Substitutions in a nanobody directed at the toxin ParE1/3/4

The target was toxin ParE1/3/4 from Pseudomonadota: MILLSPDAVEDVERLRLFLDQHSPVAAQRALASIWRAIERLEEFPDLGMQTEDAELRQIVVRFGASGYIVRYAVLAEARDILITRTAARPARRTSERSQ

The starting nanobody, numbered sequentially, was: QVQLVESGGGSVQAGGSLRLSCVASGDTFSIKNMGWFRQAPGKEREGVAALLKLFGITYYADSVKGRFTVSLDNAKNTVYLQMNSLKPEDTALYYCAAALRYYPKFGPEESIAYWGQGTQVTVSA

Every structure and binding outcome described here was computed, and none was measured.

When threonine 58 to proline and proline 108 to glycine were introduced, predicted affinity held, and the starting design remained the baseline. Neither position touched the target steadily before or after. The binder's Gly56 lost its backbone hydrogen bond to the target's Gln28 at no evident cost.

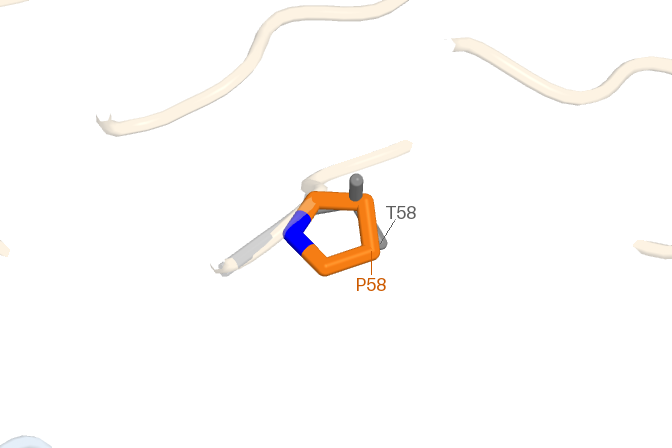
Threonine 58 to proline, old side chain gray and new orange, with no target residue (otherwise blue) near enough to draw. Here and below, any dashes link polar atoms that lie close in one sampled model; the description keeps to bonds found in a majority of the models.

The modeled complex suggested that tyrosine 102 to lysine, proline 104 to histidine and lysine 105 to arginine left binding about unchanged, so the baseline stayed. Residue 102 moved from the target's Leu4 and Trp35 to Met1 and Leu3, while residue 104 gave up Ile2, Glu39 and Glu42. The binder's Tyr103 took over Leu4 and Trp35, perhaps compensating.

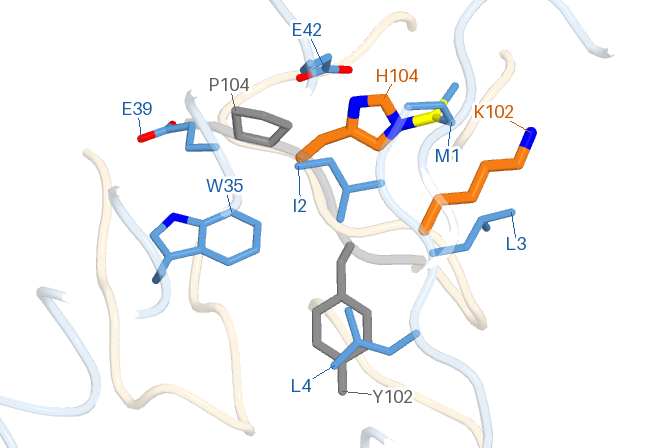
Tyrosine 102 to lysine and proline 104 to histidine, with target Met1, Leu3, Leu4 and Trp35.

The predicted effect of leucine 54 to tyrosine with tyrosine 103 to tryptophan was much weaker binding, and the mutant was discarded. Leu54 in CDR2 had rested against the target's Val9, Val12 and Glu13, and Tyr103 in CDR3 against Met1. The larger rings may not have fitted, but the mutant could not be placed reliably enough to tell.

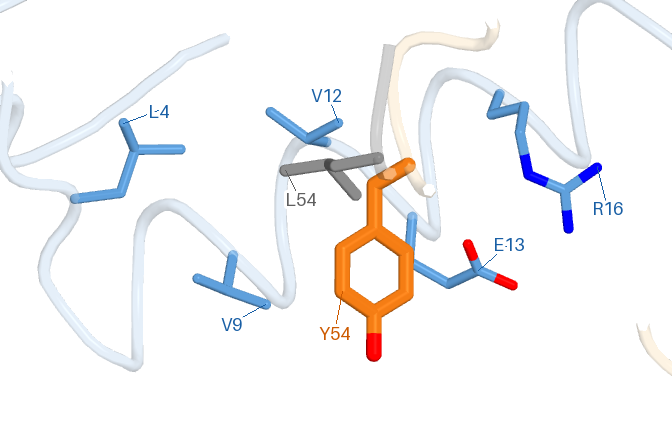
Leucine 54 to tyrosine, with target Val9, Val12, Glu13 and Arg16.

For tyrosine 59 to isoleucine with tyrosine 103 to leucine, the computed effect was neutral, and neither was kept. Lacking a hydroxyl, Ile59 lost the hydrogen bonds to the target's Trp35 and Glu39, and Leu103 left Met1 to graze Trp35. Those bonds therefore seemed dispensable.

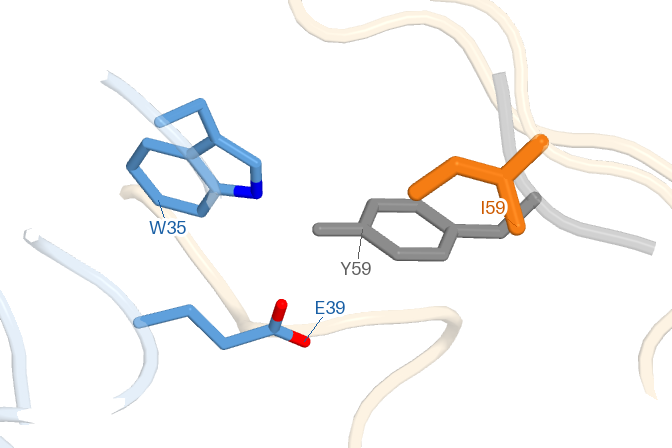
Tyrosine 59 to isoleucine, with target Trp35 and Glu39.

The main point about isoleucine 57 to valine with arginine 101 to tyrosine was that the pair strengthened the predicted interaction, becoming the baseline. Val57 kept the contacts with the target's Ala32 and Trp35 despite being smaller, while residue 101 shifted from Met1 to Leu3. An aromatic ring plausibly suited this nonpolar strand better than a charge did, although neither substitution was tested alone.

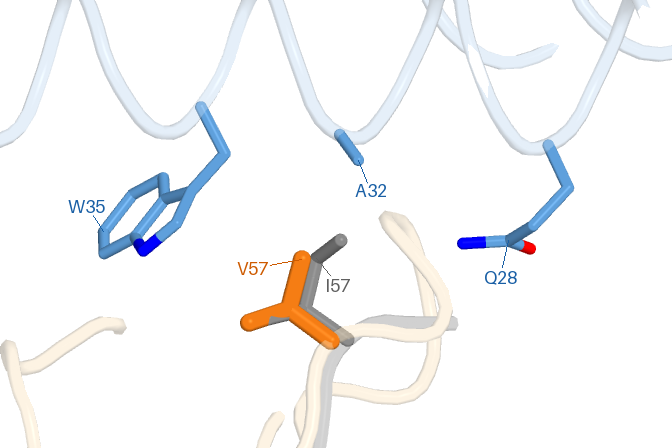
Isoleucine 57 to valine, with target Gln28, Ala32 and Trp35.

Lysine 32 to arginine and tyrosine 102 to glutamate rendered the binder more potent in the prediction, and both were carried forward. In CDR1, Arg32 brushed the target's Leu4 and Val9, where lysine had made no steady contact. Glu102 retained Trp35 but released Leu4. These modest changes did not readily explain the gain.

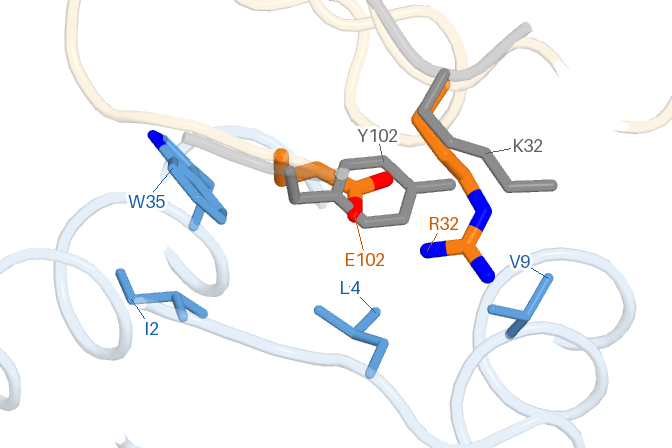
Tyrosine 102 to glutamate and lysine 32 to arginine, with target Ile2, Leu4, Val9 and Trp35.

When arginine 32 to isoleucine and leucine 52 to isoleucine were introduced, predicted affinity fell sharply, and both were dropped. Ile52 still lay against the target's Trp35, but the shorter Ile32 made no steady contact. The binder's Phe55 gained Leu31 and Ile34, whereas Tyr101, Glu102 and Tyr103 lost Leu3, Trp35 and Met1 respectively, suggesting that CDR3 had loosened.

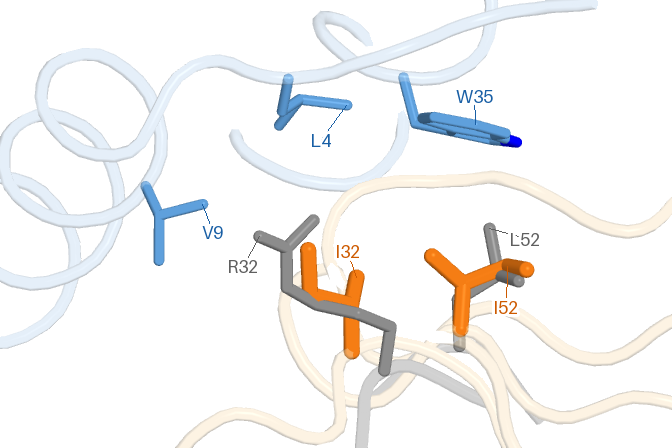
Arginine 32 and leucine 52 to isoleucine, with target Leu4, Val9 and Trp35.

The modeled complex suggested that glycine 107 to serine with serine 111 to arginine tightened binding, and this mutant became the baseline. Residue 107 stayed clear of the target, while the long Arg111 reached its Met1, which serine had not. Either that contact or a less flexible CDR3 backbone could have helped.

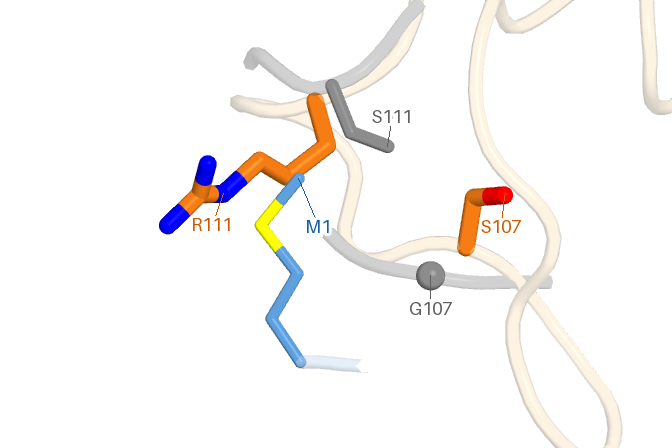
Serine 111 to arginine and glycine 107 to serine, with target Met1.

The expected effect of returning arginine 32 to lysine and glutamate 102 to tyrosine was far weaker binding, so the baseline stood. Tyr102 covered the target's Ile2, Leu4 and Trp35 and formed a backbone hydrogen bond with Ile2. However, Lys32 lost its light contacts, and the binder's Pro104 and Arg111 left Trp35 and Met1. The result again favored Arg32 and Glu102 as a pair.

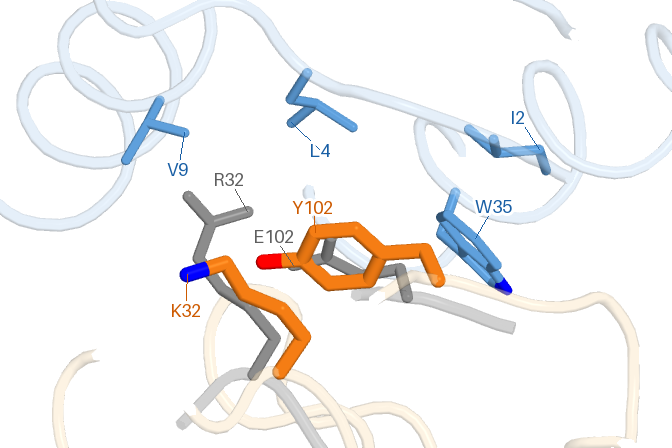
Glutamate 102 to tyrosine and arginine 32 to lysine, with target Ile2, Leu4, Val9 and Trp35.

For tyrosine 59 to valine with glutamate 102 to valine, the computed effect was strongly unfavorable, and neither was retained. Val59 lost the hydrogen bonds to the target's Trp35 and Glu39. Val102 made the same contacts as Tyr102 had, and the binder's Pro104 lost Ile2 and Trp35. Since removing the bonds at 59 had been tolerated earlier, residue 102 was the likelier cause, perhaps by displacing its own loop.

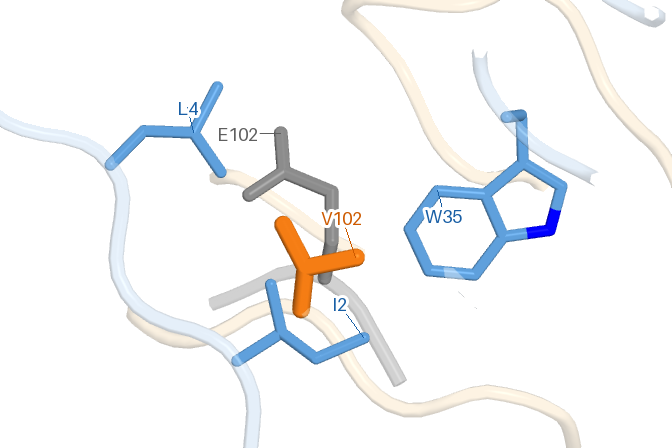
Glutamate 102 to valine, with target Ile2, Leu4 and Trp35.

The notable feature of leucine 54 to phenylalanine, glycine 56 to serine and proline 104 to glycine was a greatly weakened predicted interaction, which left the baseline in place. Phe54 kept only the target's Glu13, losing Val9, Val12 and the backbone bond to Arg16. The binder's residues 55 and 56 lost their backbone bonds to Gln28, and Gly104 merely skimmed Trp35. Both loops thus lost contacts, obscuring which substitution mattered most.

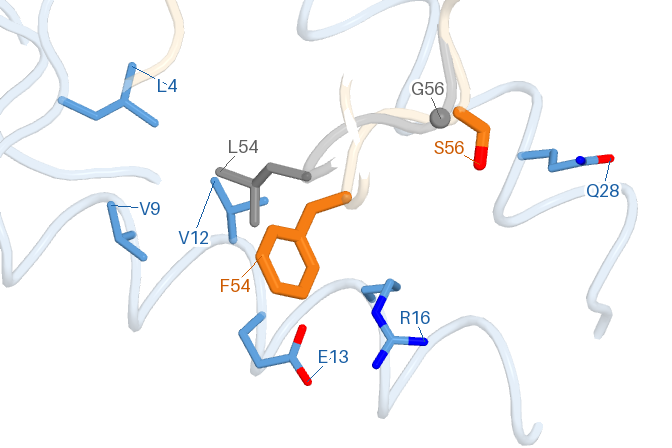
Leucine 54 to phenylalanine and glycine 56 to serine, with target Val9, Val12, Glu13, Arg16 and Gln28.

Leucine 54 to isoleucine and valine 57 to isoleucine rendered the binder much less potent in the model, and were rejected. Ile57 touched the target's Ala32 and Trp35 as valine had. Ile54 held Val12 and the Arg16 bond but lost Val9 and Glu13. Isoleucine branches closer to the backbone than leucine, so shape probably mattered on this helix as well as hydrophobicity.

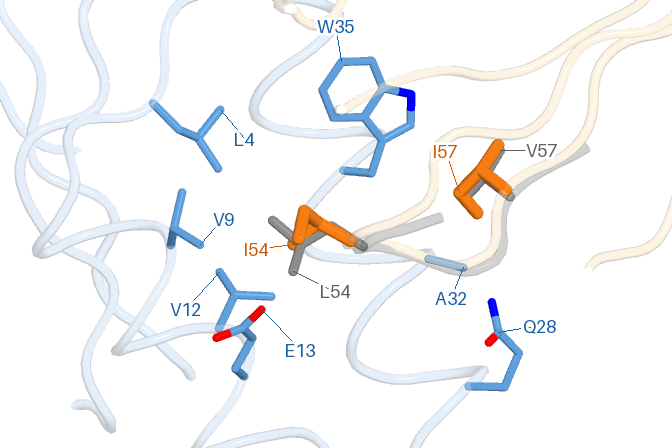
Leucine 54 and valine 57 to isoleucine, with target Val9, Val12, Glu13, Ala32 and Trp35.

When leucine 52 to phenylalanine, tyrosine 59 to phenylalanine and proline 104 to leucine were introduced, predicted affinity dropped steeply, and the baseline was kept. All three new side chains lay against the target's Trp35, and Leu104 exchanged Glu42 for Ile38. Phe59 could not make tyrosine's hydrogen bonds, and the binder's Glu102 and Arg111 left Trp35 and Met1. The added bulk may have crowded the tryptophan.

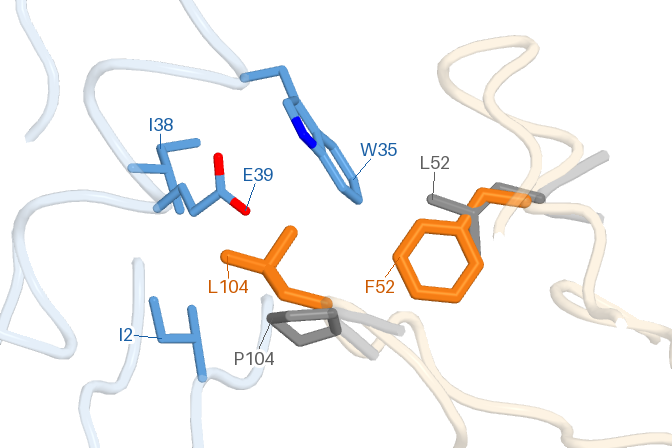
Proline 104 to leucine and leucine 52 to phenylalanine, the old binder laid onto the new pose, with target Ile2, Trp35, Ile38 and Glu39.

The modeled complex suggested that arginine 32 to tyrosine, lysine 53 to leucine and glycine 56 to asparagine loosened binding greatly, and none was adopted. Tyr32 settled against the target's Val9, but Leu53 lost a glancing contact with Arg16. Backbone bonds from the binder's residues 54 to 56 to Arg16 and Gln28 disappeared, consistent with a distorted CDR2 turn.

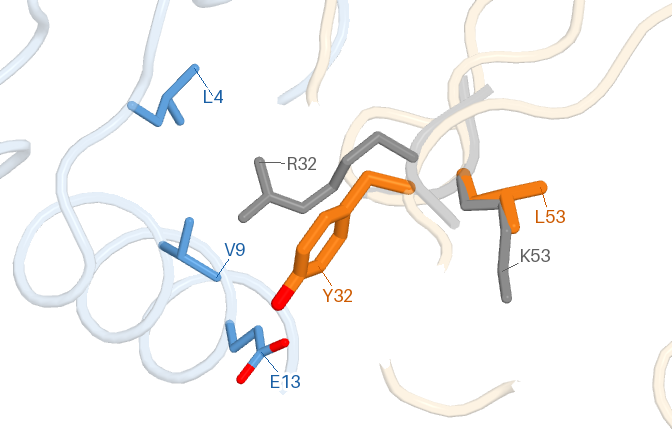
Arginine 32 to tyrosine and lysine 53 to leucine, with target Leu4, Val9 and Glu13.

The predicted effect of glycine 56 to histidine with tyrosine 59 to isoleucine was much weaker binding, so the baseline remained. His56 leaned on the target's Arg16, and the CDR2 backbone again lost its bonds to Arg16 and Gln28. Ile59 made no steady contact but had been tolerated before, casting suspicion on histidine. Glycine can adopt backbone angles that other residues resist, which this turn may have required.

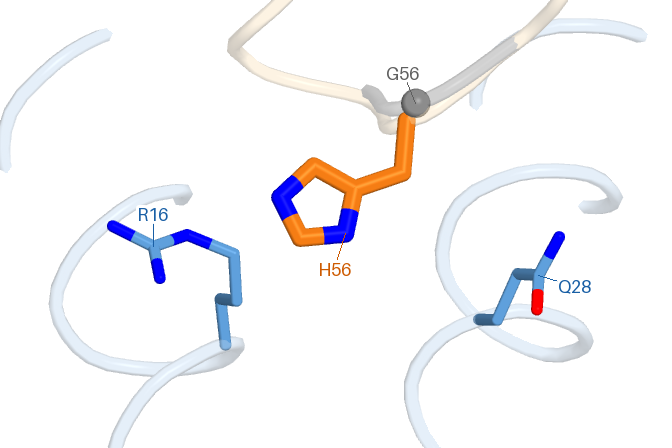
Glycine 56 to histidine, with target Arg16 and Gln28.

For phenylalanine 29 to leucine, asparagine 33 to methionine and tyrosine 59 to serine, the computed effect was favorable, and the mutant became the baseline. None of the new residues touched the target steadily. The hydrogen bonds from residue 59 vanished, as did the binder's Phe55, Pro104 and Arg111 contacts with the target's Gln28, Trp35 and Met1 respectively. The contacts did not account for the improvement.

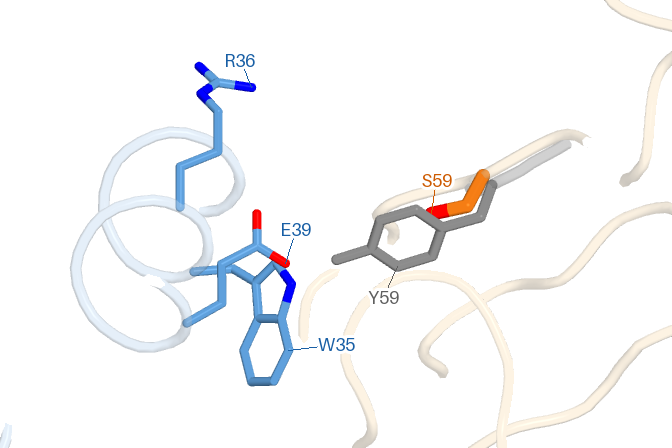
Tyrosine 59 to serine, with target Trp35, Arg36 and Glu39.

What stood out about leucine 52 to valine with glycine 56 to asparagine was a far weaker predicted interaction, and both were discarded. Val52 still met the target's Trp35, and Asn56 hydrogen-bonded to Gln28, which glycine had by then only grazed. The binder's Phe55 gained contacts, while Leu54 lost Glu13. Added bonds therefore did not ensure a better design, and the loss had no clear explanation.

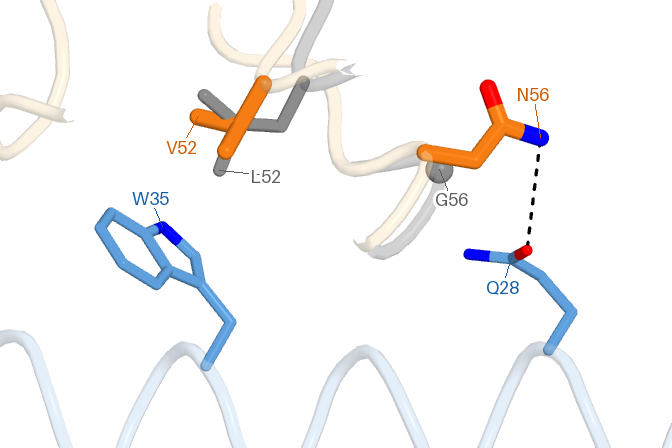
Glycine 56 to asparagine and leucine 52 to valine, with target Gln28 and Trp35.

The best design carried Leu29, Arg32, Met33, Val57, Ser59, Tyr101, Glu102, Ser107 and Arg111. It had a confidently modeled interface and was predicted to bind far better than the start: QVQLVESGGGSVQAGGSLRLSCVASGDTLSIRMMGWFRQAPGKEREGVAALLKLFGVTSYADSVKGRFTVSLDNAKNTVYLQMNSLKPEDTALYYCAAALYEYPKFSPEERIAYWGQGTQVTVSA

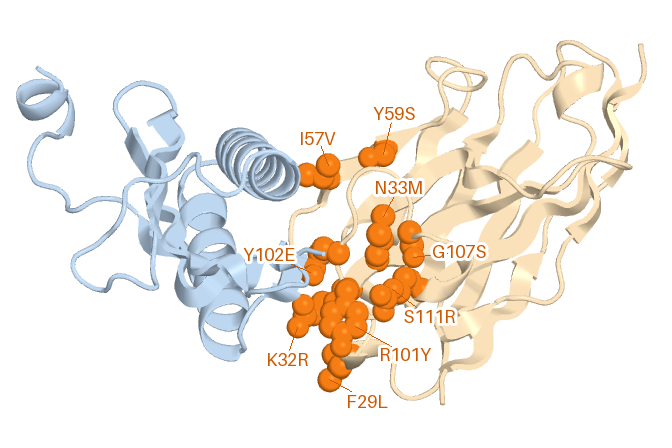
The final complex, target pale blue and binder pale orange, with side chains that differ from the start as orange spheres.

Overall, the predictions favored a largely nonpolar interface centered on the target's Trp35. In CDR2, Leu52 and the compact Val57 flanked that residue, the aromatic Phe55 spanned Leu4, Val12, Trp35 and Ile38, and Leu54 fitted against Val9, Val12 and Glu13. In CDR3, Tyr101 and Tyr103 covered the target's N-terminus, Glu102 met Trp35 and Pro104 lay against Glu39. Arg32 was favored together with Glu102, whereas hydrogen bonding from position 59 was unnecessary.

The predictions disfavored replacing Leu52, Leu54 or Gly56, even conservatively, and exchanging Glu102 for tyrosine or valine. Every such mutant fared much worse, although each carried other substitutions, so these preferences remained inferences.